User: The target is the peptide maturation system acyl carrier-related protein from Eubacteriales.

Target sequence: MEQEKKLESIFEKYTNICFDDMDNRFKNIPLLDTELNIRPIILMLVLLDIESQYSIKLSRSKVINGEFSTFNSILKMIEEN

Starting antibody Fv: VH: EVQLVQSGAEVKKPGESLKISCKGSGYTSTFFSIGWVRQMPGKGLEWMGMIFFGFSLTRYSPSFQGQVTISADKSITTAYLQWSSLKASDTAMYYCARKSFLRDELGKMPWGQGTLVTVSS VL: DIVMTQTPLSSPVTLGQPASISCRSSQSLVKKKGDSLLSWLQQRPGQPPRLLIYKASNRGSGVPDRFSGSGAGTDFTLKISRVEAEDVGVYYCMQYFQGPYTFGGGTKVEIK

Predicted starting complex, target first:
């Protein structure tokens, strides 16, 4: 709950997308889907800010393997860390 | 500036099919929904359903599920509302409206001018 | 379904005086971020609806500052500080917290 709020704020900061206004099902859309128009460099900035704001390190192999792919999958990575 | 222009008024008989349109202009992103709203004569507003334009993903109010079809054609920036068999009770004004999920667009909700549909024997 | 109840049904107001419209939802409209997902719409005679307020208290683009929204959770208020002739119409609250989205029954504002 608090973690989800913080993640929503991070995404709004870098992507201009208000995930908190969405039905939860749309938080499972792949972030690199061309219709979201999110550049990969922006997701890298999101990753760095997550590590800073949550004081964690996310596994780079898990990021590359596709776990860092949707809002909800990223929230799960944070919650499991 | 986003604008929504709807197709013109329709006069139909019960049992006929109909497809009305909502054409948008001024879009910079496809990350939005188009909703359809019914207003029966002298009555309030009713949400019928919506389509997430970029994903062609639809949601219907239970009252309208199976009664209408909402669709979109991204190539001409147009959403549609369609009946396979009209009833007299479908006589109403129909509006489309756009909702964006982008922070700098939350204060904007363009509406179409409305399409009057009259269904009578 | 979330039921939206508006009061009053009709609000005749002397020109230049304030108007106040209430909206109550059958359940909380608060998302996890703390925002209440409630909008106010204005429908002038013969026109489509127009957004006035989003997230309970934020004015839409181009909306005069005489319009203000307040409230959270289940109880919401739209206020017009000084009613002008152009404010005649029907006002609706709308929740977009969960589908199906639902409207209040409307409040007619008119000059007496």
């Amino acid at each position: 709950m608090e973690q989800e709020k913080k993640l929503e704020s991070i995404f709004e900061k870098y992507t201009n997308i208000c995930f908190d206004d969405m039905d939860n099902r749309f938080k499972n859309i792949p972030l690199l889907d061309t219709e979201l128009n999110i550049r990969p460099i922006i997701l890298m900035l999101v990753l760095l800010d997550i590590e800073s704001q949550y004081s964690i390190k996310l596994s780079r192999s898990k990021v590359i393997n596709g776990e860092f792919s949707t809002f909800n999958s990223i929230l799960k990575m944070i919650e499991e860390n | 500036e986003v604008q929504l222009v709807q197709s013109g008024a329709e006069v139909k008989k019960p049992g006929e099919s109909l497809k009305i349109s909502c054409k948008g202009s001024g879009y910079t992103s496809t990350f939005f929904s188009i909703g359809w709203v019914r207003q029966m004569p002298g009555k309030g507003l009713e949400w019928m359903g919506m389509i997430f334009f970029g994903f062609s993903l639809t949601r219907y109010s239970p009252s309208f599920q199976g009664q209408v079809t909402i669709s979109a054609d991204k190539s001409i920036t147009t959403a549609y509302l369609q009946w396979s068999s009209l009833k007299a009770s479908d006589t109403a004004m129909y509006y489309c409206a756009r909702k964006s999920f982008l922070r700098d667009e939350l204060g904007k909700m363009p509406w179409g001018q409305g399409t009057l549909v009259t269904v009578s024997s | 379904d979330i039921v939206m109840t508006q009061t009053p049904l009709s609000s005749p107001v002397t020109l230049g005086q304030p108007a106040s419209i209430s909206c109550r939802s059958s359940q909380s409209l608060v998302k996890k971020k703390g925002d209440s997902l409630l909008s106010w719409l204005q429908q002038r005679p013969g026109q489509p609806p127009r957004l006035l307020i989003y997230k309970a208290s934020n004015r839409g683009s181009g909306v005069p500052d005489r319009f203000s929204g307040s409230g959270a959770g289940t109880d919401f208020t739209l206020k017009i500080s000084r009613v002008e002739a152009e404010d005649v119409g029907v006002y609706y609250c709308m929740q977009y917290f969960q589908g199906p989205y639902t409207f209040g029954g409307g409040t007619k504002v008119e000059i007496k």

Advisor: All structures and binding effects here come from computation rather than measurement.

User: Classify L:p.Lys32His as affinity-enhancing, affinity-reducing, or neutral. Numbering is sequential along each chain, with H: for heavy, L: for light and no prefix for the target.

Advisor: Affinity-enhancing, by prediction. In CDR-L1, lysine touches the target's Met1 and forms a salt bridge with Glu4. Histidine gives those up but lies against helical Glu4, Lys5 and Glu8, hydrogen-bonding to Glu8, which L:Lys33 now touches too. This polar fit seems to outweigh the lost bridge. The mutant becomes the template for further mutations.

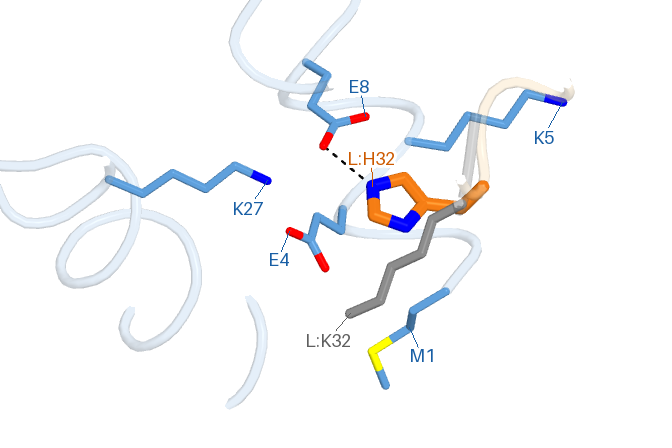
L:p.Lys32His, with the old side chain gray, the new one orange, and target residues including Glu4, Lys5 and Glu8 blue. Here and below, any dashes link polar atoms that lie close in one sampled model; some don't hold up in repeat predictions, and the text doesn't count them.

User: What happens to binding with H:p.Arg59Tyr plus H:p.Phe101Leu?

Advisor: It is predicted to go down, so the template stays. In CDR-H2, tyrosine relieves a like-charge pairing with Arg25 but forfeits the salt bridge to Asp23. In CDR-H3, leucine keeps the backbone hydrogen bond to Cys18 and contact with Met22, but loses Asp21. Either mutation could be responsible.

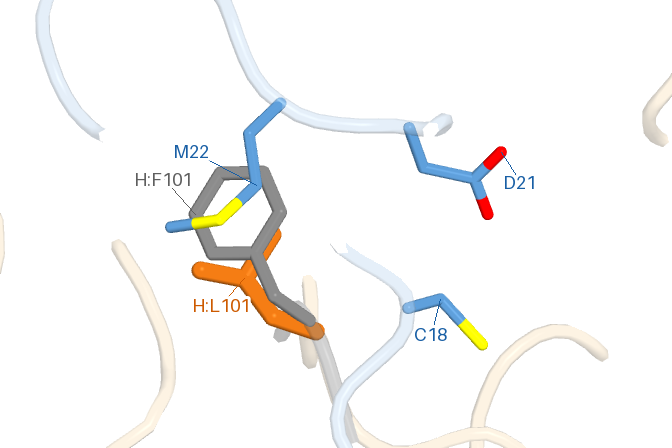
H:p.Phe101Leu with target Cys18, Asp21 and Met22.

User: If the binder carried H:p.Phe31Thr, would binding get stronger?

Advisor: No, modelled binding stays about the same. This CDR-H1 phenylalanine rests against Ile17, Met22 and Leu36, whereas threonine reaches only Ile17. The ring appears dispensable, though the template keeps it.

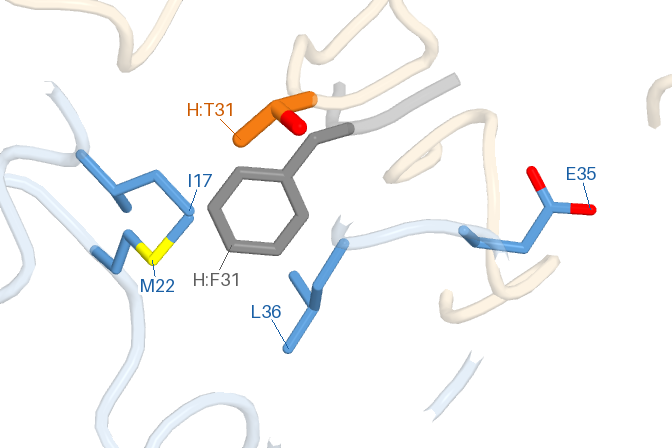
H:p.Phe31Thr with target Ile17, Met22 and Leu36.

User: Which direction does affinity move with L:p.His32Lys and L:p.Lys33Asp?

Advisor: Downward, in the prediction, so neither is kept. L:Lys32 forms salt bridges with Glu2 and Glu4 but lacks the Glu8 hydrogen bond. L:Asp33 loses lysine's bridges to Glu12 and Asp20 and puts a negative charge beside Asp20. The first mutation undoes an earlier gain, and the second plausibly adds repulsion, though its share is not isolated.

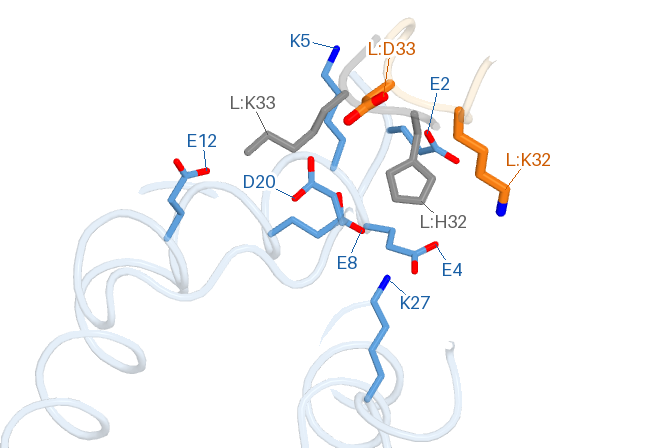
L:p.His32Lys and L:p.Lys33Asp with target Glu2, Glu4, Glu8, Glu12 and Asp20.

User: Indicate whether H:p.Met50Ile raises, lowers, or preserves binding.

Advisor: It preserves predicted binding. Methionine in CDR-H2 leans on Phe26, which the shorter, branched isoleucine only grazes, suggesting that this contact contributes little. The template is unchanged.

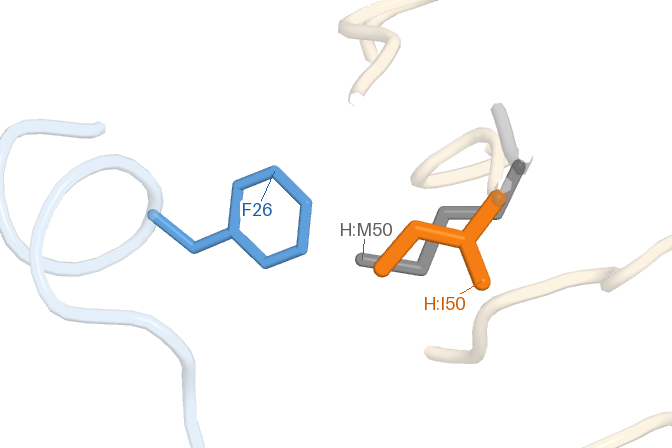
H:p.Met50Ile with target Phe26.

User: How would H:p.Leu57Met change the interaction?

Advisor: It isn't expected to change its strength much. Leucine in CDR-H2 contacts Phe26 and Ile29, while the flexible methionine contacts Arg25 and Phe26. The trade looks even, and leucine stays.

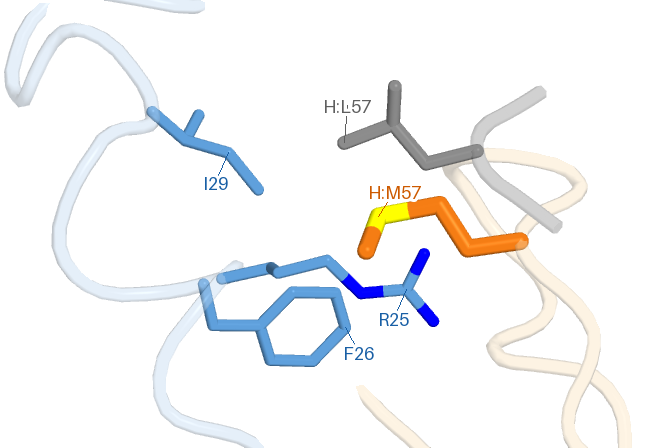
H:p.Leu57Met with target Arg25, Phe26 and Ile29.

User: How would you classify H:p.Leu57Val?

Advisor: Neutral, as computed. The shorter valine leaves Phe26 and Ile29 and touches Arg25, while H:Arg103 loses a hydrogen bond to Asn16. Leucine's particular packing seems unnecessary, but the template stands.

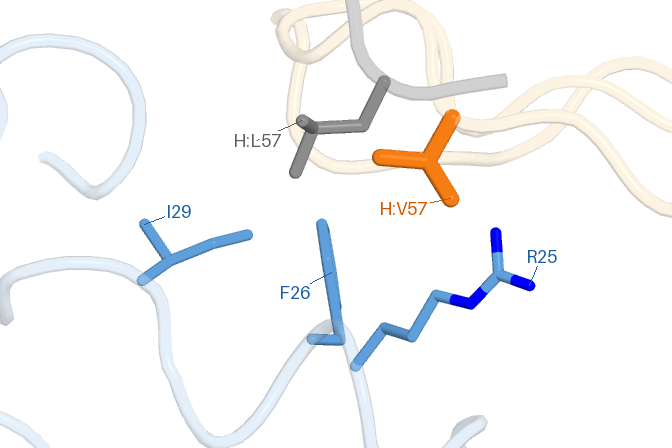
H:p.Leu57Val with target Arg25, Phe26 and Ile29.

User: What happens to binding in the H:p.Phe55Glu mutant?

Advisor: It is predicted to stay put. The CDR-H2 ring spans Ile29, Asp33, Glu35 and Leu36. Glutamate retains only Ile29, and framework H:Lys74 loses its salt bridge to Glu35. The contacts don't explain why these losses cost so little. The mutation is not carried forward.

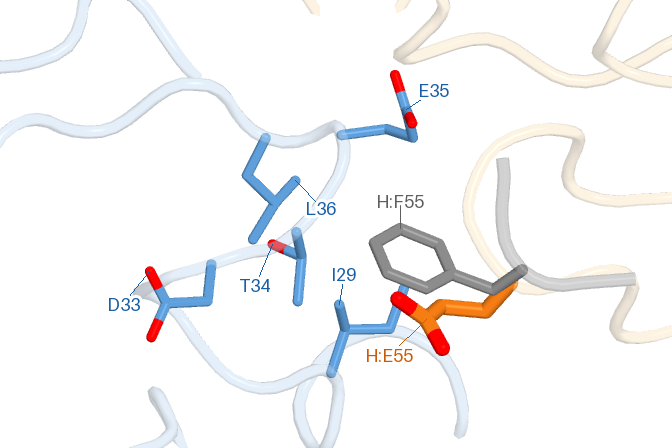
H:p.Phe55Glu with target Ile29, Asp33, Glu35 and Leu36.

User: Would L:p.Asp35Arg make binding stronger?

Advisor: No, computed binding is about the same. Arginine in CDR-L1 replaces a like-charge pairing with Asp20 by a salt bridge, but L:Lys33 loses its bridge to Glu12 and its contacts with Lys5 and Glu8. Gain and loss may cancel, and the template keeps aspartate.

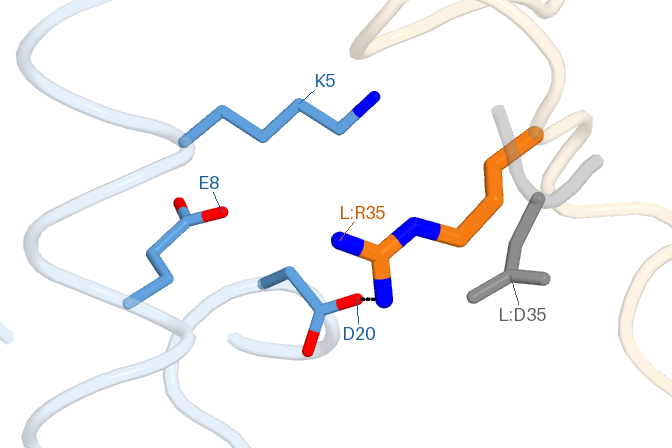
L:p.Asp35Arg with target Lys5, Glu8 and Asp20.

User: Which way does affinity move with L:p.His32Asn?

Advisor: Upward, as modelled. Like histidine, asparagine touches Lys5 and hydrogen-bonds to Glu8, but it adds a hydrogen bond to Glu4 and a backbone one to Asp20. L:Lys33 also gains a backbone hydrogen bond to Asp20, although it and L:Lys55 lose their salt bridges there. A compact, neutral hydrogen-bond donor seems to suit this acidic patch. This mutant is the new template.

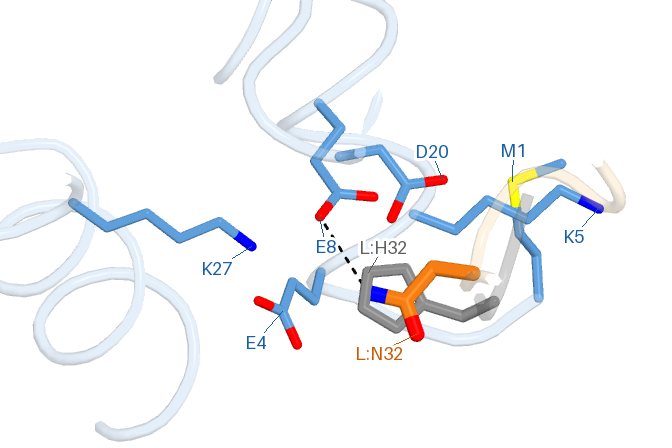
L:p.His32Asn with target Glu4, Lys5, Glu8 and Asp20.

User: Does L:p.Asn32Asp raise, lower, or preserve binding?

Advisor: It lowers predicted binding sharply. Aspartate still touches Lys5, but loses the hydrogen bonds to Glu4, Glu8 and Asp20 and brings a negative charge close to Glu8. The two side chains are nearly the same size, so the likely cause is swapping a donor amide for a repelled carboxylate. Asparagine stays.

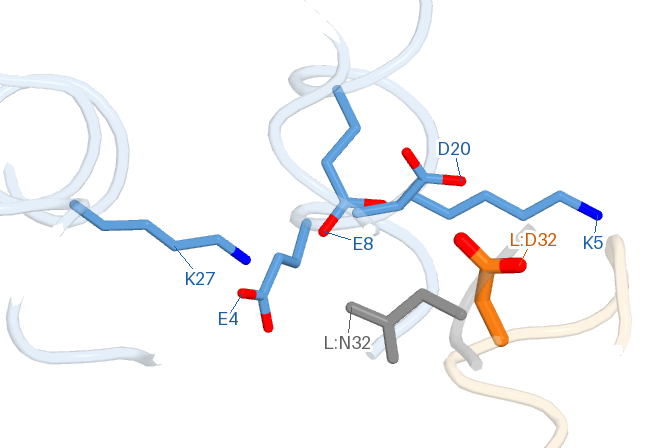
L:p.Asn32Asp with target Glu4, Lys5, Glu8 and Asp20.

User: How would H:p.Arg103Tyr together with L:p.Lys31His change the interaction?

Advisor: The pair is expected to weaken it greatly. In the template, H:Arg103 of CDR-H3 forms a salt bridge with Glu12, shares a backbone hydrogen bond with Asn16 and touches Cys18, while L:Lys31 of CDR-L1 lies against Asp20. The mutant cannot be placed reliably on the target, so its contacts are unknown. Removing positive charges from an acidic interface may be costly, but neither mutation can be blamed alone. Both are dropped.

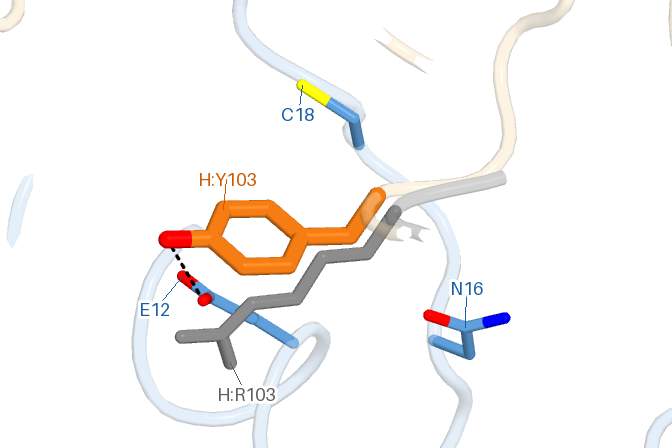
H:p.Arg103Tyr with target Glu12, Asn16 and Cys18.

User: Classify H:p.Gly54Pro as enhancing, reducing, or neutral.

Advisor: Predicted to be affinity-enhancing. Glycine in CDR-H2 only brushes Glu35, whereas proline sits against Leu36. Nearby, H:Phe31 gains Ile29 and Ile38, and H:Phe55 trades packing against Glu35 for Pro30. Proline probably supplies useful nonpolar surface and may stiffen the loop. It joins the template.

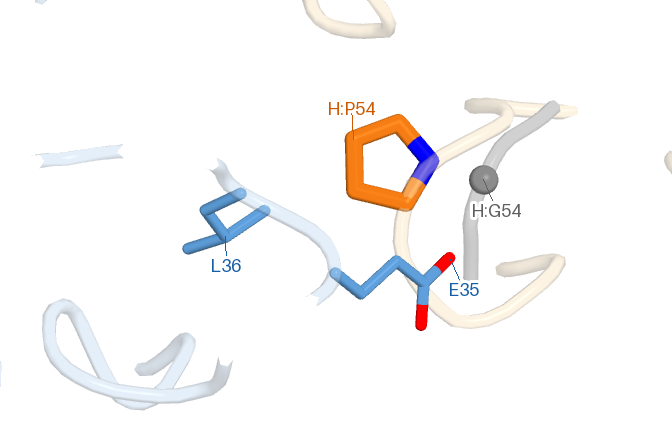
H:p.Gly54Pro with target Glu35 and Leu36.

User: What happens to binding with H:p.Phe31Val and H:p.Phe55Gly?

Advisor: Modelled binding goes up, and both enter the template. Valine keeps Ile17 and Leu36 but gives up Met22, Ile29 and Ile38. Glycine sheds the ring's contacts with Ile29, Pro30, Asp33 and Leu36, retaining the backbone hydrogen bond to Glu35. Meanwhile H:Pro54 gains contact with Glu35, and H:Leu57 with Ile29. Less bulk may let the loops settle better, but the credit cannot be divided between the mutations.

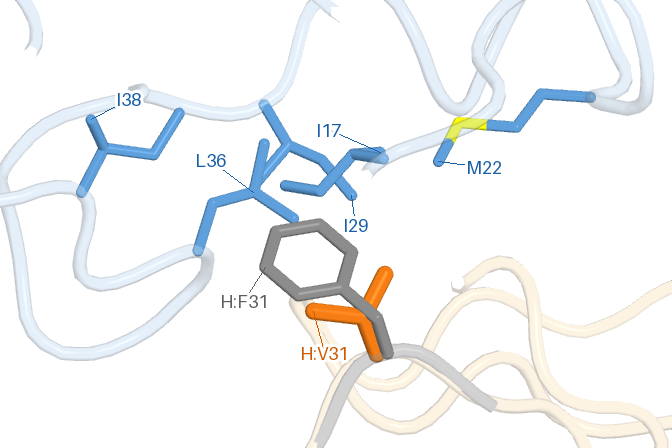
H:p.Phe31Val with target Ile17, Met22, Ile29, Leu36 and Ile38.

User: If the binder carried H:p.Leu57Glu, would it bind more strongly?

Advisor: No, binding is predicted to stay much the same. Glutamate touches Phe26 and Ile29 as leucine does, presumably through its methylene groups. The template retains leucine.

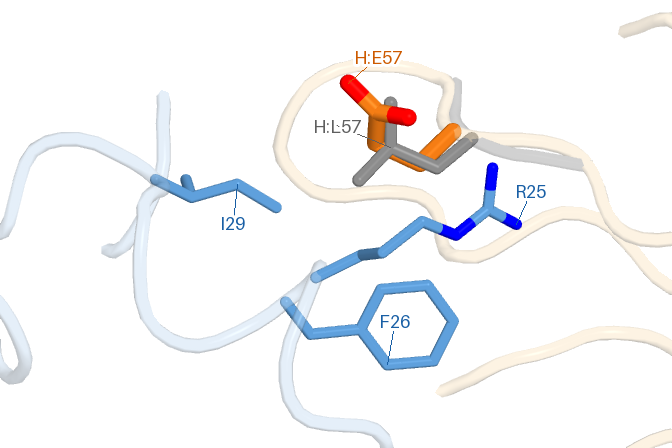
H:p.Leu57Glu with target Arg25, Phe26 and Ile29.

User: Which direction does affinity move with H:p.Phe53Val?

Advisor: Computed affinity hardly moves. Either side chain at this CDR-H2 position scarcely reaches Glu35, so there seems little to gain or lose. Phenylalanine stays.

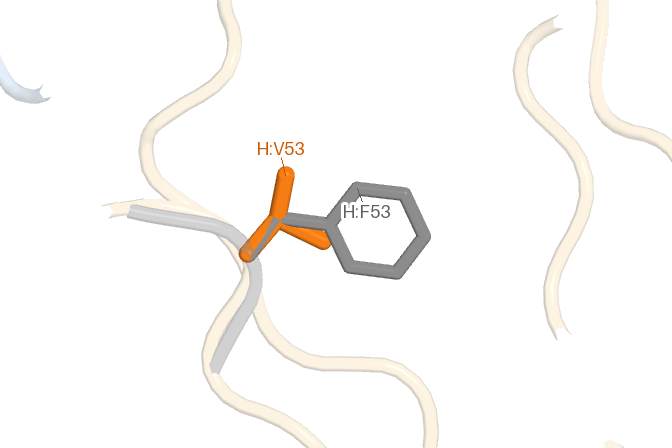
H:p.Phe53Val, with no target residue near enough to be drawn.

User: Indicate whether H:p.Gly55Ala raises, lowers, or preserves binding.

Advisor: Preserves it, by prediction. Alanine keeps the backbone hydrogen bond to Glu35 and adds contact with Ile29, without evident benefit. The template keeps glycine.

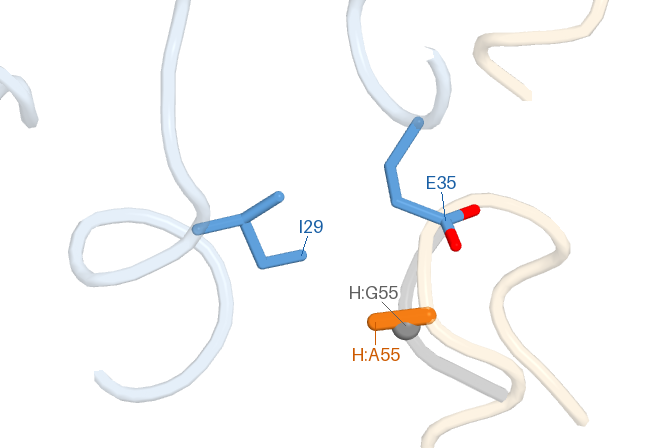
H:p.Gly55Ala with target Ile29 and Glu35.

User: Which design ranks best overall?

Advisor: The current template, which differs from the start by L:p.Lys32Asn, H:p.Phe31Val, H:p.Gly54Pro and H:p.Phe55Gly. Its predicted binding is far better than the start's, and its interface is modelled with confidence.

Its sequence: VH: EVQLVQSGAEVKKPGESLKISCKGSGYTSTVFSIGWVRQMPGKGLEWMGMIFFPGSLTRYSPSFQGQVTISADKSITTAYLQWSSLKASDTAMYYCARKSFLRDELGKMPWGQGTLVTVSS VL: DIVMTQTPLSSPVTLGQPASISCRSSQSLVKNKGDSLLSWLQQRPGQPPRLLIYKASNRGSGVPDRFSGSGAGTDFTLKISRVEAEDVGVYYCMQYFQGPYTFGGGTKVEIK

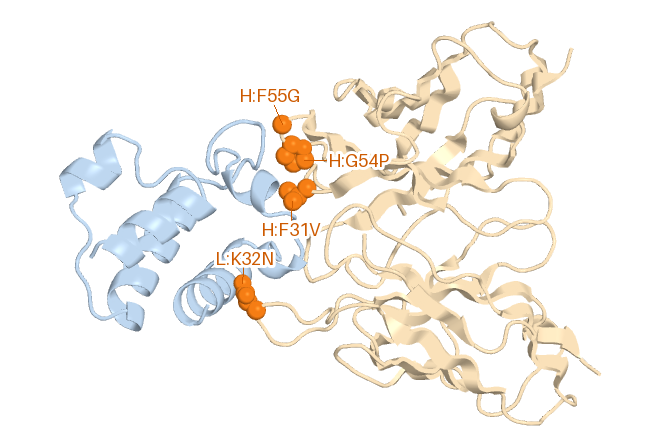
The whole final complex, with the target pale blue, the binder pale orange, and side chains that differ from the start as orange spheres.

User: What does this target want from a binder?

Advisor: Against the target's Glu4 and Glu8, the predictions favor a compact, neutral hydrogen-bond donor: L:Asn32 ranks above histidine, and histidine above lysine. Beside Glu35 and Leu36, they favor the small nonpolar ring of H:Pro54, with H:Val31 and H:Gly55 together in place of two phenylalanines.

The favored design also meets target acids with positive charges, H:Arg103 and L:Lys33 at Glu12 and H:Arg59 at Asp23. CDR-H3 pairs its backbone with Asn16 and Cys18, and H:Phe101 covers Asp21 and Met22. These side chains look worth keeping, though the evidence comes only from double mutants. The substitutions tried at H:Met50, H:Phe53 and H:Leu57 make little predicted difference.

The predictions argue against acidic replacements for L:Asn32 and probably L:Lys33, and against replacing H:Arg103 and L:Lys31 together. They also caution that a larger side chain or a new salt bridge does not by itself make a better design.